# Mutations in a minibinder against a Rhizobium DUF4376 protein

The target is a DUF4376 domain-containing protein from Rhizobium.

Target sequence: MLFKVTADLTLERLQAQAYIDKQTGDARGLFLTLAPGQAAVYAQKRREAQLIVADRQQGANVPEGETPHITVEATENGVSRFEKAVEILTRDQHWKVGSQMIEALRRSAKAALAAAKTASEIRAACEIDWQAVRAYAHF

Starting binder sequence: SEEAKKDLEALTQSLADDTSKRIRAIADFNPEVAEEYQEKLDAIMAEDSEDRLIIIGKLMKEAYQALKKLIRADREAKKQ

This is the structural model for those sequences.
Amino acid sequence: MLFKVTADLTLERLQAQAYIDKQTGDARGLFLTLAPGQAAVYAQKRREAQLIVADRQQGANVPEGETPHITVEATENGVSRFEKAVEILTRDQHWKVGSQMIEALRRSAKAALAAAKTASEIRAACEIDWQAVRAYAHF
Amino acid sequence: SEEAKKDLEALTQSLADDTSKRIRAIADFNPEVAEEYQEKLDAIMAEDSEDRLIIIGKLMKEAYQALKKLIRADREAKKQ
């Protein structure tokens, strides 16, 4: 049982890990594209949208000052705040489902990589079937 | 694992609750369409399928498209 055999596979494992991460990132990009620093804006829009949709009068009881991002975007798009809020939450929910599908495939691939004992098994662990994710992303 | 199952169930219930709110909004415009979507959601929640999260996600998107059409039709009807 020689460490040198496992050292040769060490590089292949590192490359496999990076390739799984790349595929995962590409899959996430099907749903969500965030510029640097945009995560906080996305979270704020989601919070505003939740306030509007929770109102039983389609946001009429939510002051515009509490939803500044949605108010601006709704005005720019020529739609109501309620219509914009529903759009934002639909995209968020679509992403939540897609993210769970992606994470399940990522975890399965990493578990297969951790169990792999040959170069062939390491390469097989990276063969991820993304078809269901792509189909859902376009739905 | 038990924790992963609990997290998945919590997410699924959260999405079902959000979908119900969407369906309730549809009822303000067309109660028959809302009833059809609610029956579909109830059927999905009664079945313990491994694909339930994806199926709810698809139903929610269909409900959104229906609501968007109803909102736009209502807006057009109010123009002269």

All structures and effects here are computed predictions, with no experiment behind them.

1. We begin with D7L/D18V/R22L in binder helix 1. D7 has no steady contact, D18 hydrogen-bonds to target Q93, and R22 meets target V86 and hydrogen-bonds to T90. Predicted affinity improves, and this mutant becomes the parent sequence. The binder shifts: V18 rests against target Q93, L7 and L22 make only glancing contacts, and binder F29 reaches target F82. Shedding charges beside a partly nonpolar surface may help, though no single mutation can take the credit.

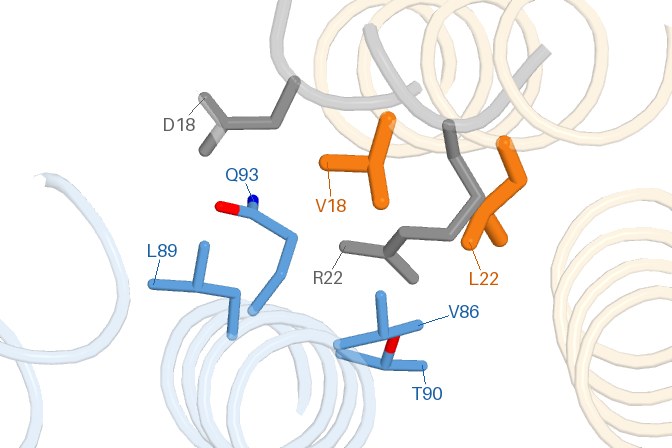
R22L and D18V near target V86, T90 and Q93, with old side chains gray, new ones orange and target residues blue. Here and below, any dashes link polar atoms that lie close in one sampled model; the discussion ignores those that don't recur across predictions.

2. In L11K/L15M/L22F/Y64L, the original L11 and L15 touch target V97, L22 grazes target V86 and T90, and Y64 covers target V86, E87, T90 and F139. The mutations leave a far weaker predicted binder. It cannot be placed reliably, so contacts offer no explanation, although a lysine beside target V97 could be costly.

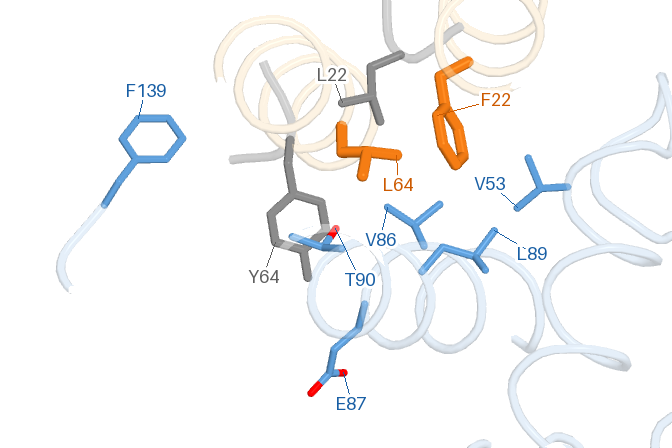
Y64L and L22F with target V86, E87, T90 and F139.

3. L53V/I54V/M60V/K61M changes helix 3 residues that touch target M101, Y136, H94 and F139, respectively. K61 also hydrogen-bonds to the target backbone. For binding, the set is predicted to be very harmful. No dependable arrangement emerges; perhaps three short valines cannot span the gap to the target.

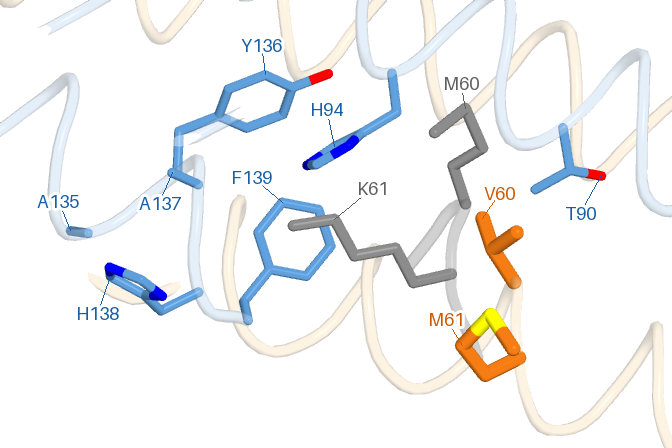
K61M and M60V with target H94, Y136, H138 and F139.

4. F29I/L53Y/Y64L replaces the binder's contacts with target Q58 and F82, with M101, and with the patch around T90. Predicted affinity is severely compromised. The binding geometry is uncertain. Y64L also appears in mutant 2, which makes it a suspect without isolating it.

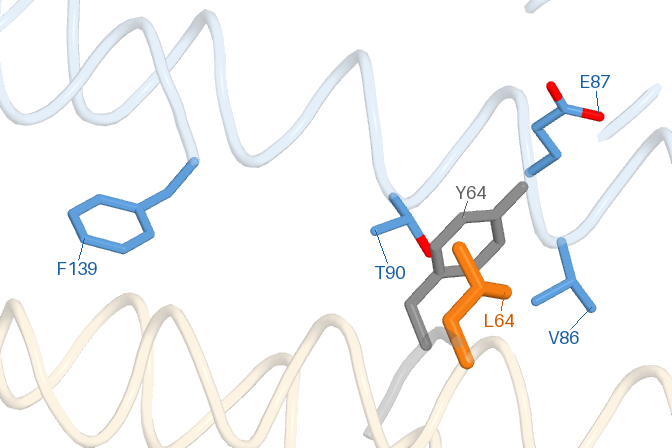
Y64L with target V86, E87, T90 and F139.

5. Next is S14N/F29N/I71S/R75I. S14 hydrogen-bonds to target Q93, F29 and I71 both touch target F82, and R75 bonds to the backbone of target G78. This leaves a much weaker binder in the prediction. Its placement is unresolved, but two small polar residues would plausibly cover the target's F82 ring poorly.

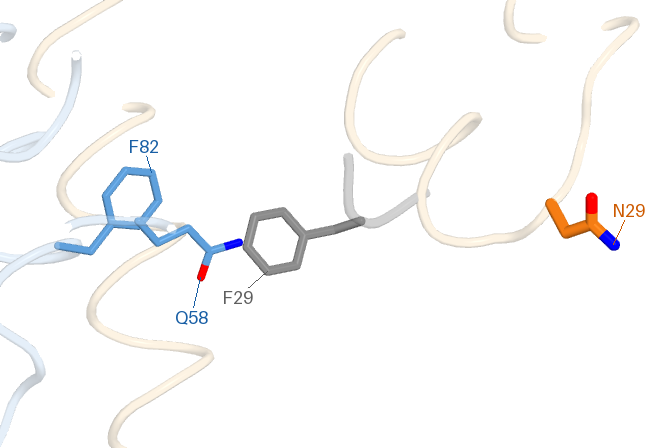
F29N, overlaid on the parent's pose, with target Q58 and F82.

6. A25L enlarges a helix 1 residue that has no steady target contact. For predicted binding, the mutation is beneficial, and it joins the parent sequence. L25 now lies against target V53, probably because leucine reaches a nonpolar surface that alanine cannot. Binder L11 also picks up target M101.

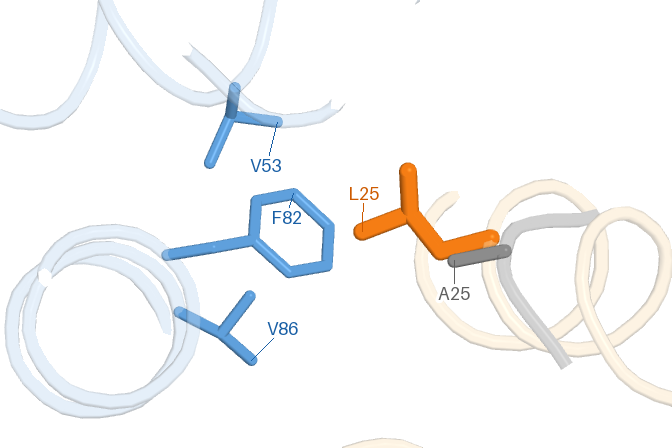
A25L with target V53, F82 and V86.

7. In F29K/I55Q/Y64T, F29 starts against target Q58 and F82, I55 has no steady partner, and Y64 spans target V86, E87, T90 and F139. Modelled affinity falls sharply. K29 and T64 hydrogen-bond to target Q58 and T90, respectively, but give up the rings' other partners. The new bonds apparently cannot repay the lost packing.

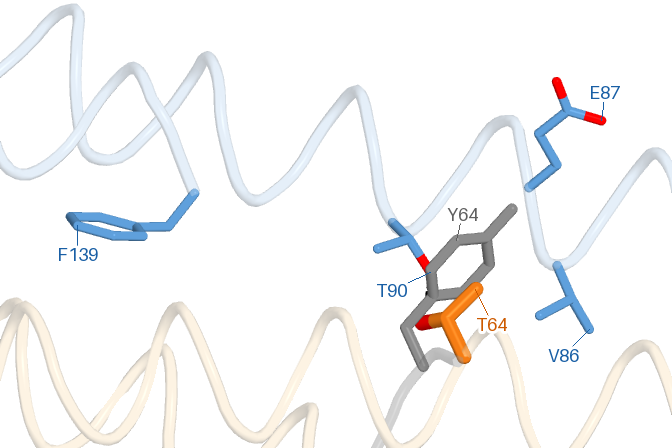
Y64T with target V86, E87, T90 and F139.

8. F29D alters only the binder ring that touches target Q58 and F82. It leaves a far weaker predicted binder. D29 holds no steady contact, and binder L25 loses target V53. A short, charged side chain seems ill suited to this nonpolar corner.

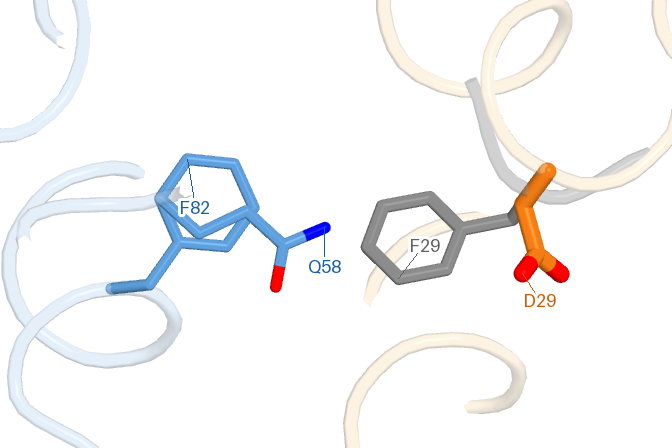
F29D with target Q58 and F82.

9. V18T/K61V/Y64H/R75K changes residues touching target Q93, F139, the T90 patch and the G78 to S80 loop, respectively. For predicted binding, the set is inconsequential, and the parent sequence stays. T18 keeps target Q93, V61 keeps F139, H64 keeps E87 and T90, and K75 just brushes G78. The hydrogen bonds from K61 and R75 to the target backbone vanish, so they appear dispensable here.

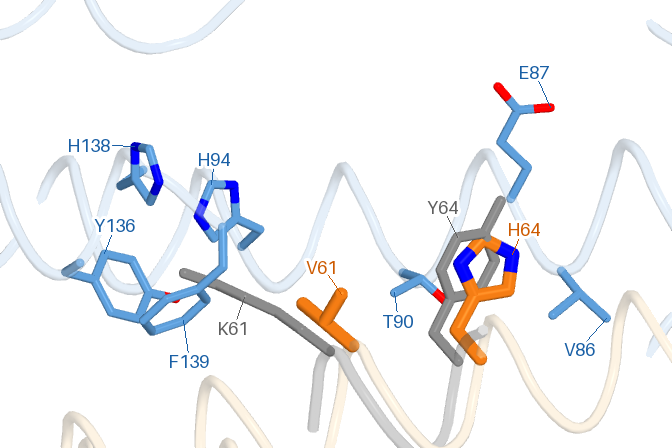
Y64H and K61V with target E87, T90, H138 and F139.

10. Now take V18F/T19V/E39K/G57K. V18 touches target Q93, G57 grazes target Y136, and T19 and E39 have no steady target contact. Predicted affinity improves, and all four mutations enter the parent sequence. F18 spreads across target L89, T90 and Q93. K57 lies along target H94, Y136 and F139 and hydrogen-bonds to the backbone of A135, Y136 and H138. V19 and K39 stay out of contact, so the larger residues at 18 and 57 are the likelier contributors, though neither is isolated.

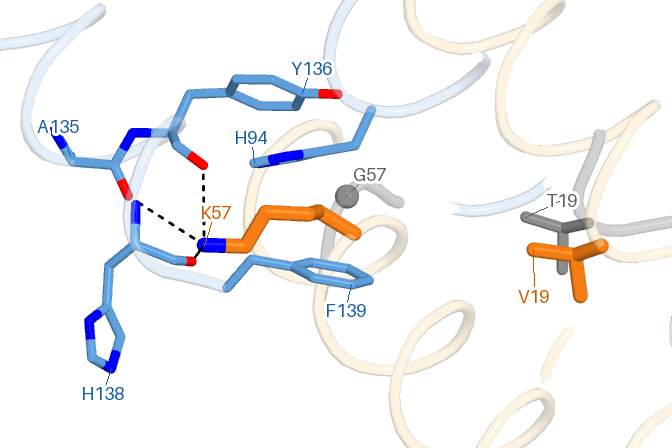
G57K and T19V with target H94, A135, Y136, H138 and F139.

11. In T12I/I54A/K68R, T12 has no steady partner, I54 touches target A135 and Y136, and K68 touches target E83. The result is an about equally good predicted binder, which is not carried forward. R68 keeps target E83, while I12 and A54 make no lasting contact, suggesting that the packing of I54 adds little.

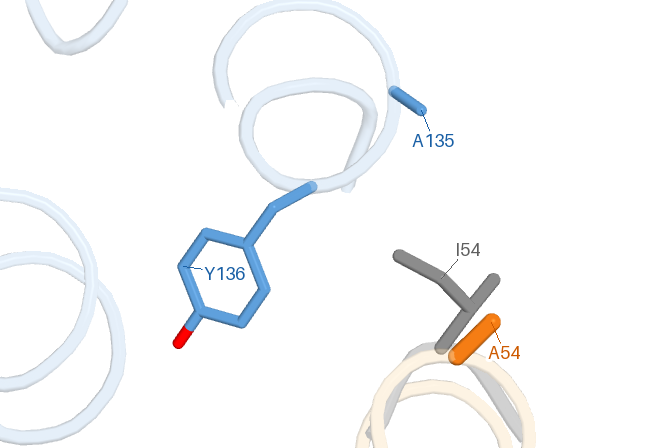
I54A with target A135 and Y136.

12. F18L/M60K/L67M acts on the middle of the interface, where F18 covers target L89, T90 and Q93, M60 meets target Q93, H94 and F139, and L67 meets target V86. For binding, it is computed to be very harmful. No trustworthy complex results; burying a charge at binder position 60 is one possible cause.

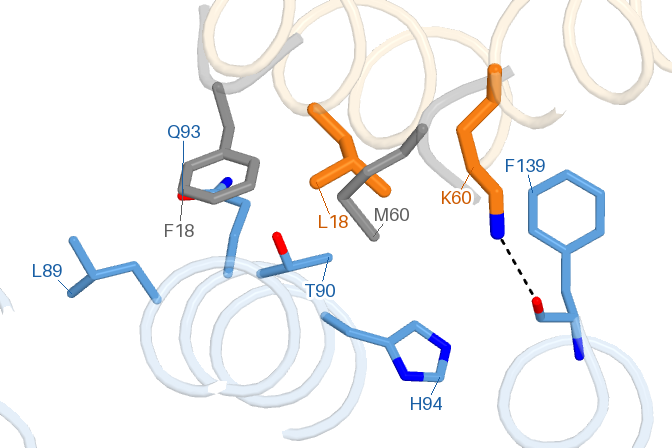
F18L and M60K with target L89, T90, Q93, H94 and F139.

13. In L22P/L25V/I54A/K57R, L22 skims target V86 and T90, L25 touches target V53 and F82, and I54 and K57 meet the target's C-terminal stretch. Predicted affinity is severely compromised. The new contacts cannot be read with confidence, but proline may well disrupt binder helix 1.

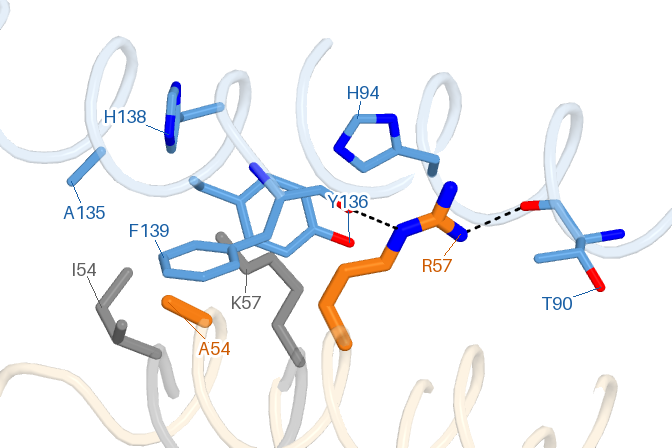
K57R and I54A with target H94, A135, Y136 and F139.

14. F29M returns to the binder ring beside target Q58 and F82. It leaves a binder predicted to be about as good, and the parent sequence keeps F29. M29 only brushes target Q58, so contacts do not explain the tolerance. Set against F29D, it suggests that nonpolar character matters more than the ring itself.

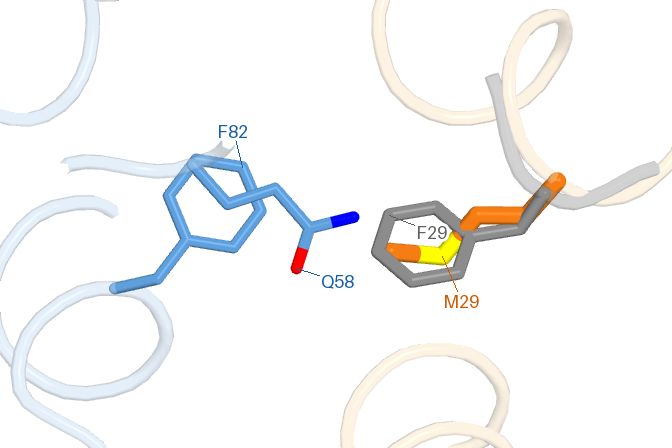
F29M with target Q58 and F82.

15. In L11A/R24K/D28E/K57G, L11 touches target V97 and Q100, R24 sits near the like-charged target R56, D28 forms a salt bridge with that arginine, and K57 bonds to the target's C-terminal backbone. For predicted binding, the set makes little difference and is not kept. The repulsion, the salt bridge and the K57 bonds all disappear, while binder E3 pairs with target R107. Gains may offset losses, or K57 may matter less than its contacts imply.

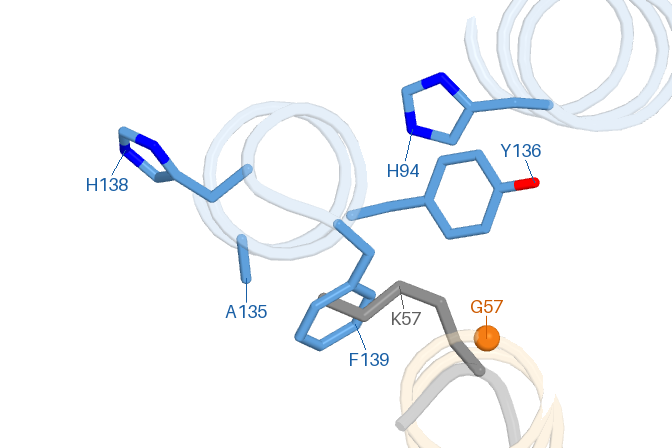
K57G with target H94, A135, Y136, H138 and F139.

16. In L15Y/K57W/K61S/R72K, L15 touches target Q93 and V97, both lysines bond to the target's C-terminal backbone, and R72 forms a salt bridge with target E83. Predicted affinity drops steeply. Y15 hydrogen-bonds to target H94 and W57 lies against it, but the lysines' bonds go, K72 loses contact, and binder L53 and I54 lose packing partners. The two bulky rings may crowd their neighbours off the target.

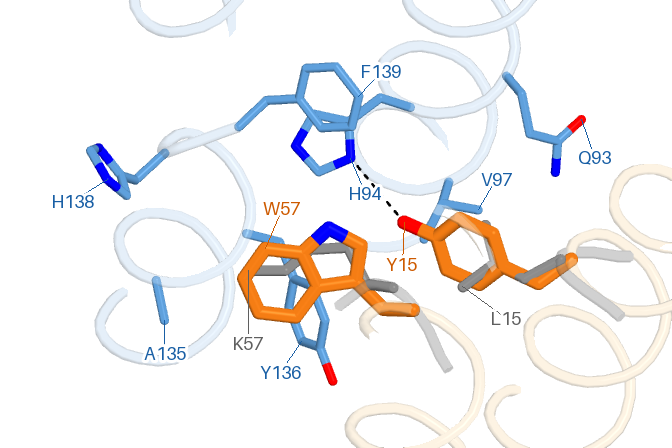
K57W and L15Y with target Q93, H94, V97, Y136 and H138.

The best design overall is mutant 10, which differs from the start by D7L/D18F/T19V/R22L/A25L/E39K/G57K. It is predicted to bind far better than the start, with a confidently modelled interface.

Final binder sequence: SEEAKKLLEALTQSLADFVSKLIRLIADFNPEVAEEYQKKLDAIMAEDSEDRLIIIKKLMKEAYQALKKLIRADREAKKQ

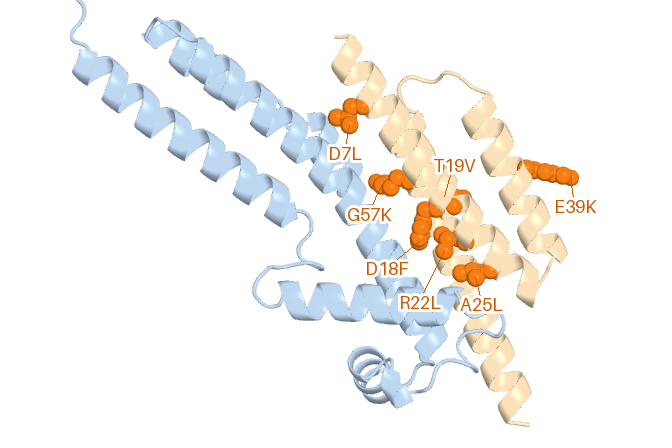
The whole final complex, with the target pale blue, the binder pale orange and side chains that differ from the start as orange spheres.

So what does this target want? The predictions favor a largely nonpolar face on binder helices 1 and 3. The clearest evidence, from single mutations, supports leucine at 25 against target V53 and F82, and phenylalanine or methionine rather than aspartate at 29.

Combined mutations point more tentatively to binder L15 on target V97, F18 over target L89 to Q93, M60 beside target H94, and L67 and I71 against target V86 and F82. They also favor a ring at binder position 64, tyrosine or histidine, over target E87 and T90. Binder lysines 57 and 61 suit the target's C-terminal backbone, although each can be replaced in some combinations.

The predictions argue against charge at binder position 29. Less certainly, they also disfavor charge at 60, leucine or threonine at 64, proline within helix 1, large rings at 15 and 57 together, and shortening several nonpolar contact residues at once.